The target was an MmpL domain protein from Perkinsus olseni, possibly a single domain of it, with this sequence: MYVAATGEGDQKEFVWRVTDDVKVKAKLWKGMVFMDIRKYYDEGRKPTQKGVFLNVEKYEKVMARQEMVTAALKWLEEGGRAKSSVLTGVLRNDSTFIDPDGAVIMEIDKGLKVKVYSFKGLYLVDIRSYFKGNATKKGISLKPDVYFKVAAWKDWSKAVAVVKKVNGLPVN

The starting design was a 67-residue minibinder: EEMTEEEFELYEYLLQDLLFLYFYGEDADYYGEEDDDYYVYYSEEEREELFEFFDEQFDLYLAYKNR

This is the structural model for those sequences.
């Protein structure tokens, strides 16, 4: 984890290379910090469009879903059957539902969802922008261990404060 | 004048494109293991229009967001 210069008017960003191809960055735009969760190629040098920008509020909400993601993964591993009343109770609320393909959908807000699903024998955690109820190409599917590694990072608010401070903005 | 919910949703949707262009520019290539059939390309004029739109609407966006 480190702070790096962007080369744009002395702006600096926080960078965390979570895996070989996934980075989490804290970036500044118009006095606001955005968390950028994104796939990279060329040995982590070049970004792809497979990623999402989350303001601080949205990032916090996405990363607070660890219990629900765990319950969703267990439910999927059991073949999508409600064998546990605890799992059924956790997964059934106003913002969480099962889609027709058996994926567990967690609505963060109208334009942002977390989706836990199975694809070709793998389980994935998808964080994605939605527009008018439809998934957009602006998102990222993470392996579950990558999601939990990012969500377990308790110092993300310090990274936000550091990015503001090194760019000459009030921290609070 | 106030931003409507539909305008706010459009603003936040387009903000993904704006932030990507702002931070990474057009030099960022699409590459990955998945299908790369979906490139969002903005001409130089379209990029200028996108940034101008966000500058014009920014105060309304903040007012709506902070309600």
């Amino acid at each position: 984890m480190y702070v790096a210069a962007t080369g744009e008017g002395d702006q600096k960003e926080f960078v965390w290379r979570v895996t070989d191809d996934v980075k989490v960055k804290a970036k500044l735009w118009k006095g606001m910090v955005f968390m950028d969760i994104r796939k990279y190629y060329d040995e982590g040098r070049k970004p792809t469009q497979k990623g999402v920008f989350l303001n601080v509020e949205k990032y916090e909400k996405v990363m607070a879903r660890q219990e629900m993601v765990t319950a969703a993964l267990k439910w999927l591993e059991e073949g999508g059957r409600a064998k546990s009343s605890v799992l059924t109770g956790v997964l059934r609320n106003d913002s969480t539902f099962i889609d027709p393909d058996g994926a567990v959908i967690m609505e963060i807000d109208k334009g942002l969802k977390v989706k836990v699903y199975s694809f070709k024998g793998l389980y994935l955690v998808d964080i994605r922008s939605y527009f008018k109820g439809n998934a957009t190409k602006k998102g990222i599917s993470l392996k579950p261990d990558v999601y939990f590694k990012v969500a377990a990072w308790k110092d993300w608010s310090k990274a936000v404060a550091v990015v503001k401070k090194v760019n000459g903005l009030p921290v609070n | 004048e106030e931003m409507t919910e539909e305008e706010f949703e459009l603003y936040e949707y387009l903000l993904q494109d704006l932030l990507f262009l702002y931070f990474y520019g057009e030099d960022a290539d699409y590459y990955g293991e998945e299908d790369d059939d979906y490139y969002v390309y903005y001409s130089e004029e379209e990029r200028e229009e996108l940034f101008e739109f966000f500058d014009e609407q920014f105060d309304l966006y903040l007012a709506y967001k902070n309600r």

The site lay mainly on the target's strands and neighbouring loops. It offered a hydrophobic patch (W29, M32, F34 and F53), a second aromatic contact at F131, and many basic residues, including K27, K30, R38, K50, K58, K110, K137 and K138. The binder's first helix ran across this surface, its second helix lay beside target W29 and M32, and the connecting loop approached target K50 and K137.

All structures and outcomes described here came from a prediction model, and none from a binding measurement. Each candidate carried several binder mutations and was compared with the template, the best design up to that point.

## Candidate 1

The combination L10K, E12R, D17E and Y30F was predicted to be very harmful. Binder position 10 lost most of its packing on target F131, and position 12 traded a salt bridge with target K58 for one with D109. The binder's E17 kept the bridge to target K138, and its F30 met Q49. Bridges to target K110 and K50 also disappeared. Adding positive charge opposite a lysine-rich surface may have been costly, but no single mutation could be blamed.

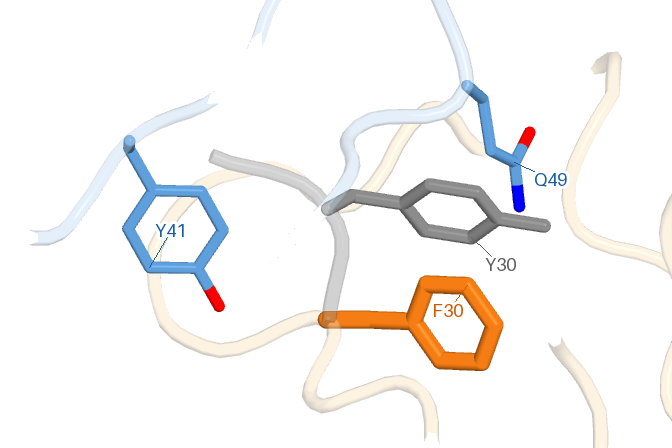
Binder Y30F near target Y41 and Q49, with the old side chain gray, the new one orange and target residues blue. Throughout, dashed lines are the polar contacts of just the one model drawn; only those that persist from model to model count as bonds in the text.

## Candidate 2

D29A with E34K was predicted to be harmless but brought no gain, so the template was kept. The binder gave up a hydrogen bond from D29 to target Y41 and a salt bridge from E34 to target K50, while its D37 gained a backbone hydrogen bond to target K137. Neither lost contact appeared essential.

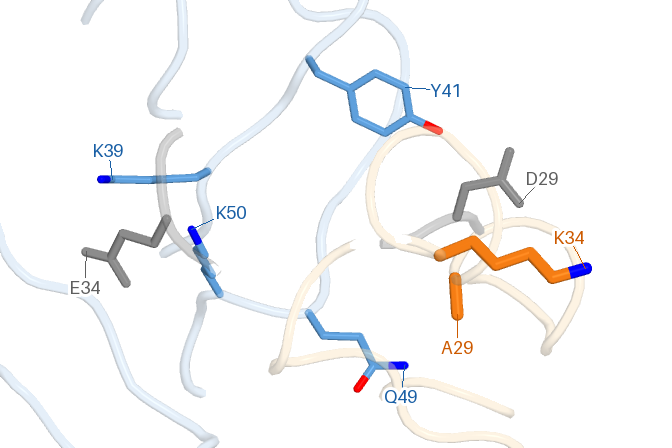
Binder D29A and E34K with target K39, Y41, Q49 and K50.

## Candidate 3

L10R and Y24F left the design about level with the template by the score, and were not retained. Binder R10 still lay against target F131, presumably through the nonpolar part of its side chain. Without the hydroxyl, binder F24 lost the hydrogen bonds to target D36 and Y40 but remained against K27, R38 and P47. The ring therefore seemed to matter more than the hydroxyl.

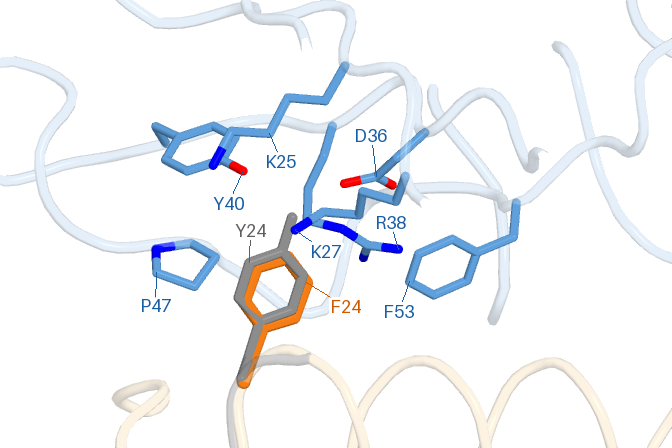
Binder Y24F among target residues including K27, D36, R38, Y40 and P47.

## Candidate 4

With E1Q and F54I, the design was superior by the score and became the template. Binder position 1 had no stable target contact in either form. At position 54, isoleucine replaced phenylalanine against target W29, and elsewhere binder E34 lost its bridge to target K50. The smaller, branched side chain may have fitted the tryptophan better, although the contacts did not account for the gain or separate the two mutations.

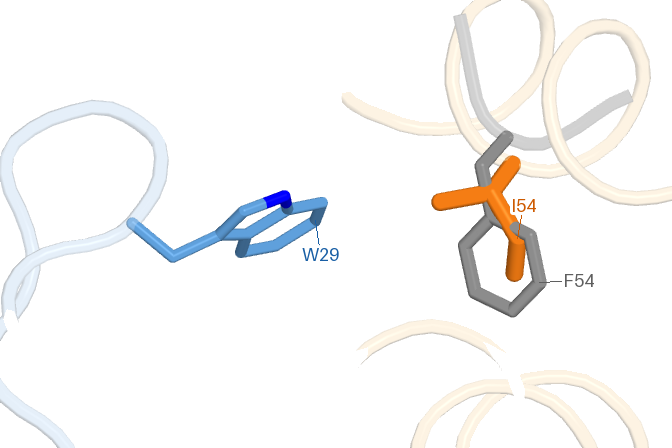
Binder F54I beside target W29.

## Candidate 5

F20Y and K65I were predicted to be neutral, and the template stood. Binder Y20 rested on target R38, T48 and Q49 as the phenylalanine had, suggesting that this polar setting had room for a hydroxyl but little use for it. Binder position 65 only grazed target M32, whether lysine or isoleucine.

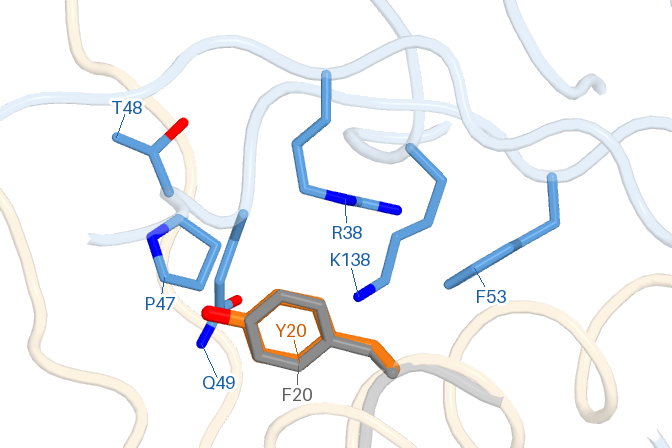
Binder Y20, from F20Y, with target residues including R38, T48 and Q49.

## Candidate 6

Y24M, D35W, V40H and F58Q made the design much less likely to bind, by the model. Binder M24 lost the packing on target K27 as well as both hydrogen bonds, and binder Q58 scarcely reached W29, K30 and M32, which the phenylalanine had covered. The binder's H40 lost a backbone hydrogen bond to target Q49, and its W35 found no lasting partner. Removing two interface rings was a plausible cause, since losing the hydroxyl at position 24 had been tolerated.

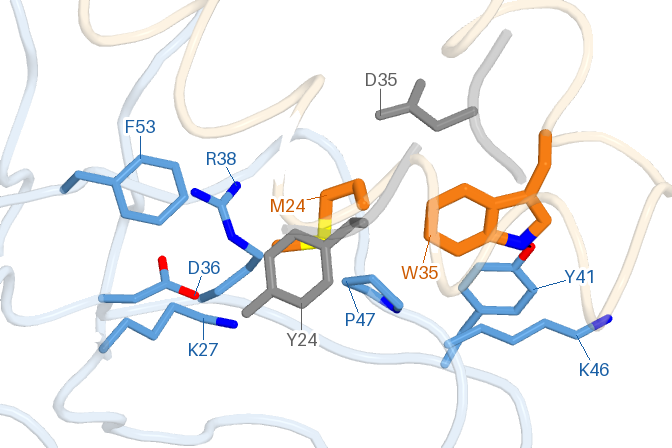
Binder Y24M and D35W with target residues including K27, D36, R38 and P47.

## Candidate 7

The set L18A, Y31E, D35R and Y38D was predicted to be helpful, and all four were carried into the new template. Binder D38 stayed against target K137, as the tyrosine had, and added a salt bridge to it. Binder D36 gained another with target K50. Shortening L18 removed a contact with target W29, and binder E31 and R35 made no stable contacts. Better charge pairing in the loop may have contributed, but no mutation was tested alone.

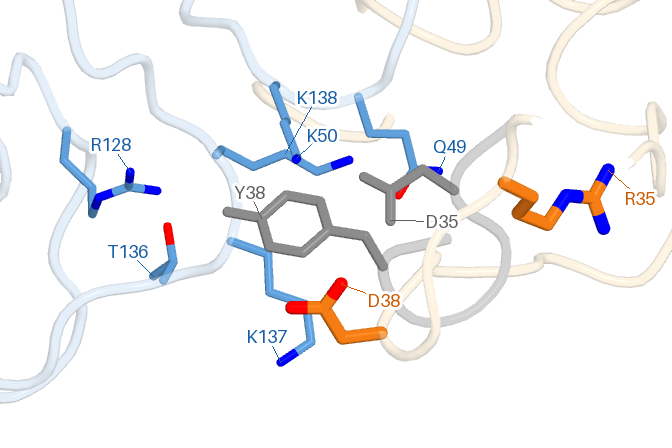
Binder Y38D and D35R with target residues including Q49, K50 and K137.

## Candidate 8

E12V together with F58W was inferior by the score. Valine at binder position 12 relieved a close approach to the like charge of target D109, but gave up the salt bridge to K58. Binder W58 kept the contacts with target W29, K30 and M32 and extended to F34. That broader contact did not bring a net benefit, perhaps because the lost bridge outweighed it or because the larger ring fitted poorly.

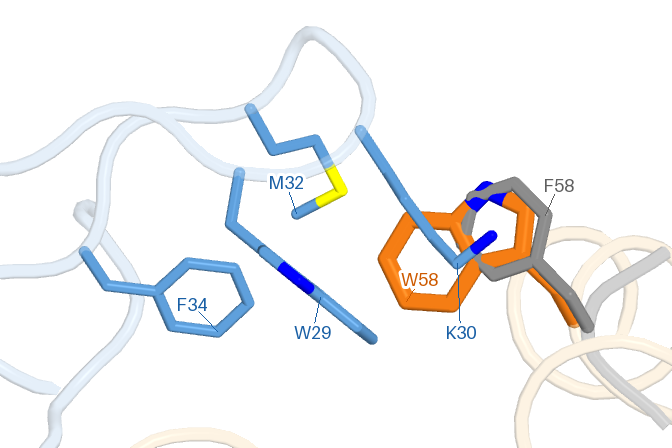
Binder F58W against target W29, K30, M32 and F34.

## Candidate 9

Y22A and K65L had little predicted effect and were not adopted. Binder A22 no longer reached target W29, binder L65 remained at the fringe of target M32 and N55, and the bridge from binder D36 to target K50 was lost. Neither the tyrosine nor that bridge seemed necessary, possibly because other binder residues still covered the tryptophan.

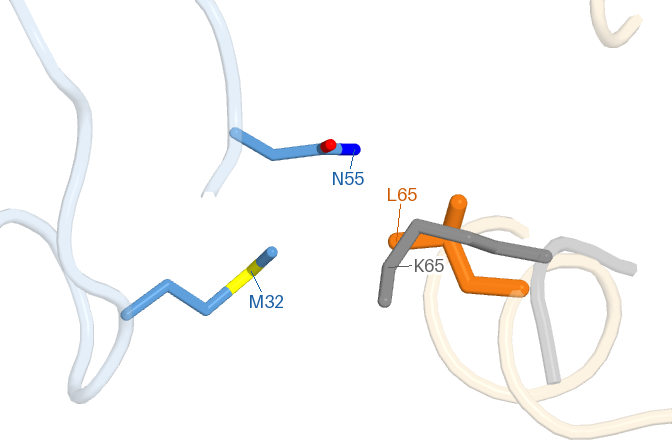
Binder K65L near target M32 and N55.

## Candidate 10

After E9M, L15H, D17H and I54A, the model rated binding as far less likely. Binder H17 still touched target K138 but formed no salt bridge. The binder's H15 put a polar ring against target W29 and F34, and its A54 offered W29 less surface. These changes probably outweighed the new packing of binder M9 on target K110, though their shares were unresolved.

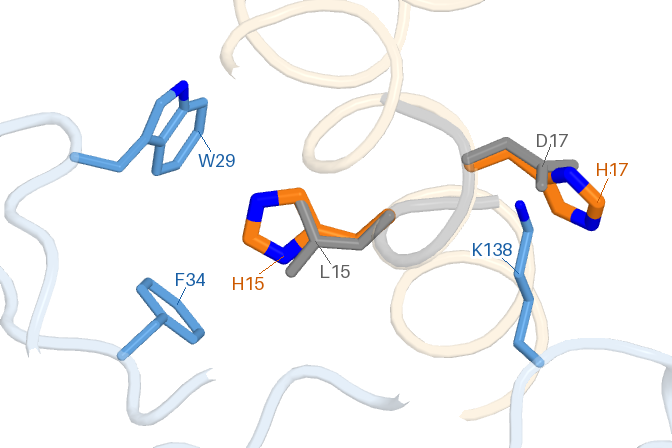
Binder L15H and D17H with target W29, F34 and K138.

## Candidate 11

E9W, Q16N, F23Y and D36L gave a markedly inferior design by the score. Binder Y23 gained a hydrogen bond to the backbone of target L28 but lost contact with W29, and binder L36 could not bridge to target K50. The binder's N16 preserved the glutamine's contacts, while its W9 settled against target D109, K110 and G111. Lost packing on W29 was one possible cause, but the contacts did not clearly explain so large a decline.

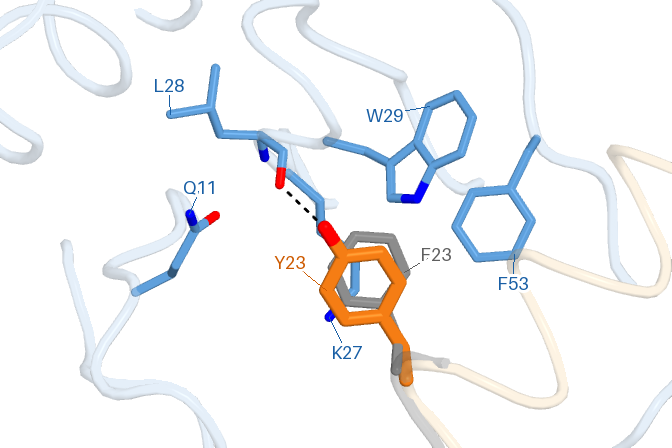
Binder F23Y with target Q11, K27, L28, W29 and F53.

## Candidate 12

E33H and K65L were predicted to be harmless, without improving on the template. Binder position 33 made no stable target contact before or after, and L65 again only brushed target M32 and N55. Both positions appeared too peripheral for these changes to matter.

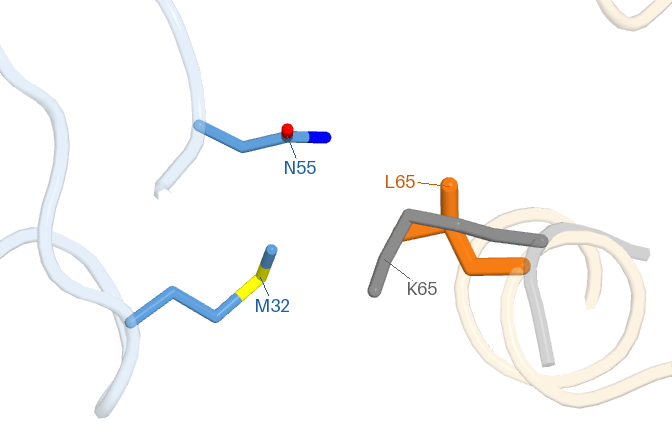
Binder K65L alongside target M32 and N55.

## Candidate 13

With L10I and Y30R, binding was about as likely as before, by the model, and the template was unchanged. Binder I10 maintained the packing on target F131, as leucine and arginine had. Binder R30 lost only the tyrosine's faint contacts with target Y41 and K46, which apparently contributed little.

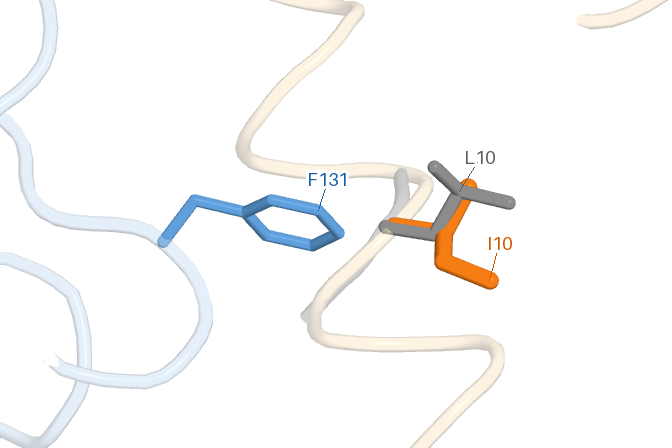
Binder L10I beside target F131.

## Candidate 14

The pair L15W and D55Q was predicted to be strongly harmful. Binder W15 still contacted target W29 and F34, but binder F23 lost its hold on W29, suggesting that the bulky indole disturbed the surrounding packing. Binder Q55 touched target K30 without the aspartate's salt bridge. Either change could have driven the result.

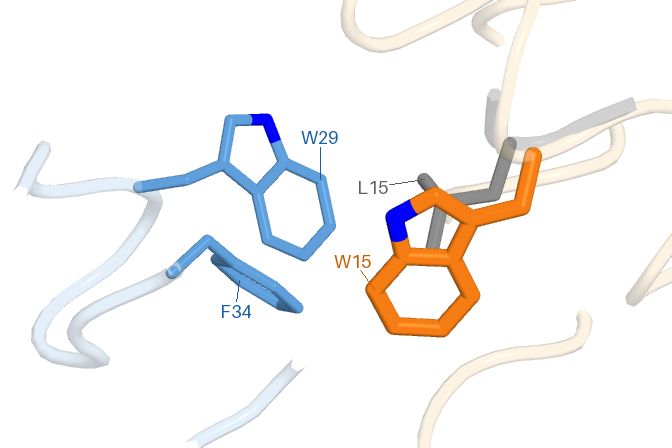
Binder L15W against target W29 and F34.

## Candidate 15

D27E and L62M were equivalent to the template by the score and were set aside. Binder E27 lost the aspartate's contact with target P47, while binder M62 took over the leucine's packing on target M32. This edge of the hydrophobic patch seemed to accept another nonpolar side chain of similar size.

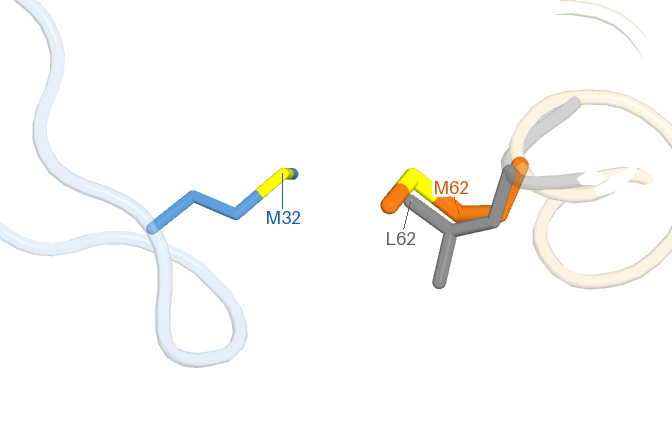
Binder L62M next to target M32.

## Candidate 16

E26D, D27E, E52R and L62I together were predicted to be neutral, which left the template in place. Binder positions 26 and 52 stayed free of stable target contacts, E27 this time reached target P47, and I62 lay against target M32. The bridge from binder D36 to target K50 again vanished without evident cost.

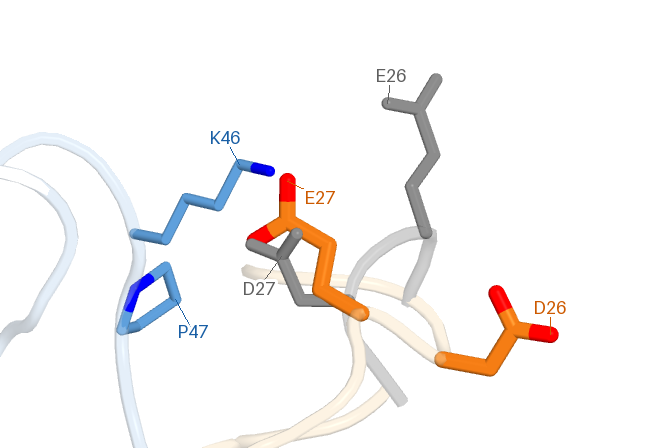
Binder D27E and E26D near target K46 and P47.

## Candidate 17

D17E, Y22M, F23P and L62I left the design far less likely to bind, by the model. Binder P23 lost the phenylalanine's contacts with target K27, W29 and F53. The binder shifted on the target, and its Y24 parted from target D36, R38 and Y40. The other three mutated positions kept their partners. Proline was the likeliest cause, because it both removed a central ring and lacks the backbone NH that supports a helix.

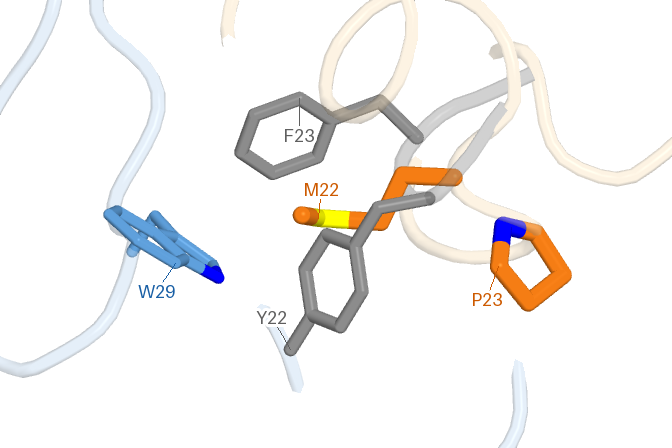
Binder F23P and Y22M near target W29, with the old binder laid onto the new pose.

## Candidate 18

Q16V with E34Y was predicted to be harmful. Binder V16 still met target K138 but lost both the packing on F53 and the hydrogen bond to its backbone, which a valine side chain cannot make. Binder Y34 added contact with target T48 to that with Y41. The missing amide was the more plausible cause, since position 34 had tolerated a charge reversal.

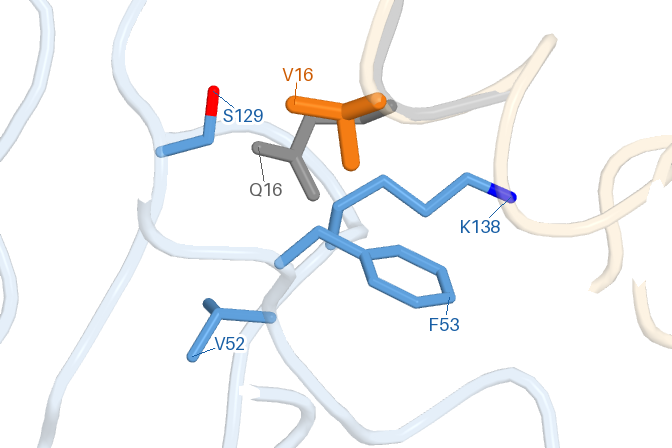
Binder Q16V with target V52, F53, S129 and K138.

## Candidate 19

By the score, E5D, L15A, E34L and D55N produced an inferior design. Binder A15 no longer reached target W29 or F34, and binder L34 left target Y41. The binder's D5 and N55 replaced salt bridges to target K110 and K30 with hydrogen bonds, that of D5 involving the backbone. Reduced hydrophobic cover and weaker charge pairing could both have contributed.

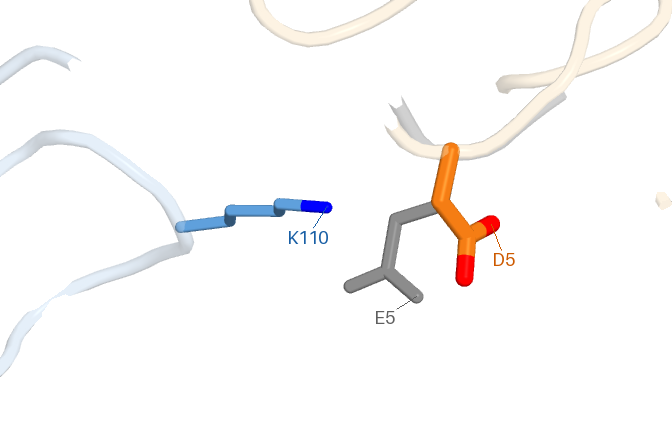
Binder E5D beside target K110.

## Final design

The best design overall was candidate 7, which carried E1Q, L18A, Y31E, D35R, Y38D and F54I. It was far superior to the start by the score, and its interface was predicted with confidence.

Its sequence was: QEMTEEEFELYEYLLQDALFLYFYGEDADYEGEERDDDYVYYSEEEREELFEFIDEQFDLYLAYKNR

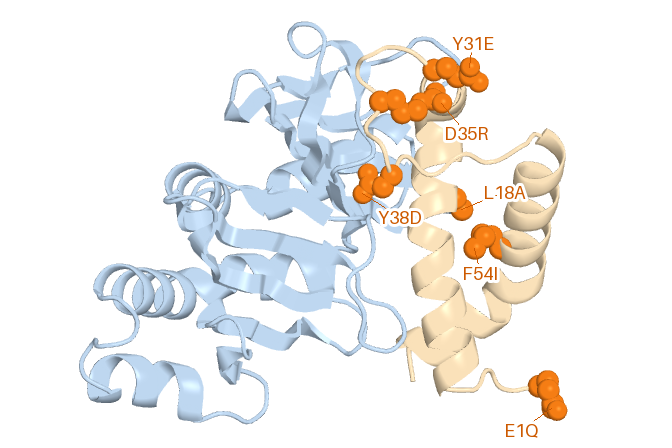
The final complex, with the target pale blue, the binder pale orange and the side chains that differ from the start as orange spheres.

## What the target favored

The predictions favored closely fitted hydrophobic cover for target W29, M32, F34 and F53, supplied by binder L15, L19, F23, I54, F58 and L62. Every candidate that replaced L15, F23 or F58 fared worse, even with a larger side chain, although other mutations always came along and L19 was never varied. Binder position 62 accepted methionine or isoleucine. Either phenylalanine or tyrosine served at positions 20 and 24, around target R38. The model also favored glutamine at position 16, bonded to the backbone of target F53, and retained binder L10 and Y13 against target F131.

Around this core, the predictions favored acidic side chains facing the target's lysines: binder E5 to K110, E12 to K58, D17 to K138, D38 to K137 and D55 to K30. Bridges to target K50 seemed dispensable, and binder positions 18, 22, 33, 34 and 65 tolerated change.

The changes to avoid, on these predictions, were proline within the first helix, polar or poorly sized side chains on the hydrophobic patch, and the loss of those acidic partners. New contacts at the margins did not rescue candidates that made such changes.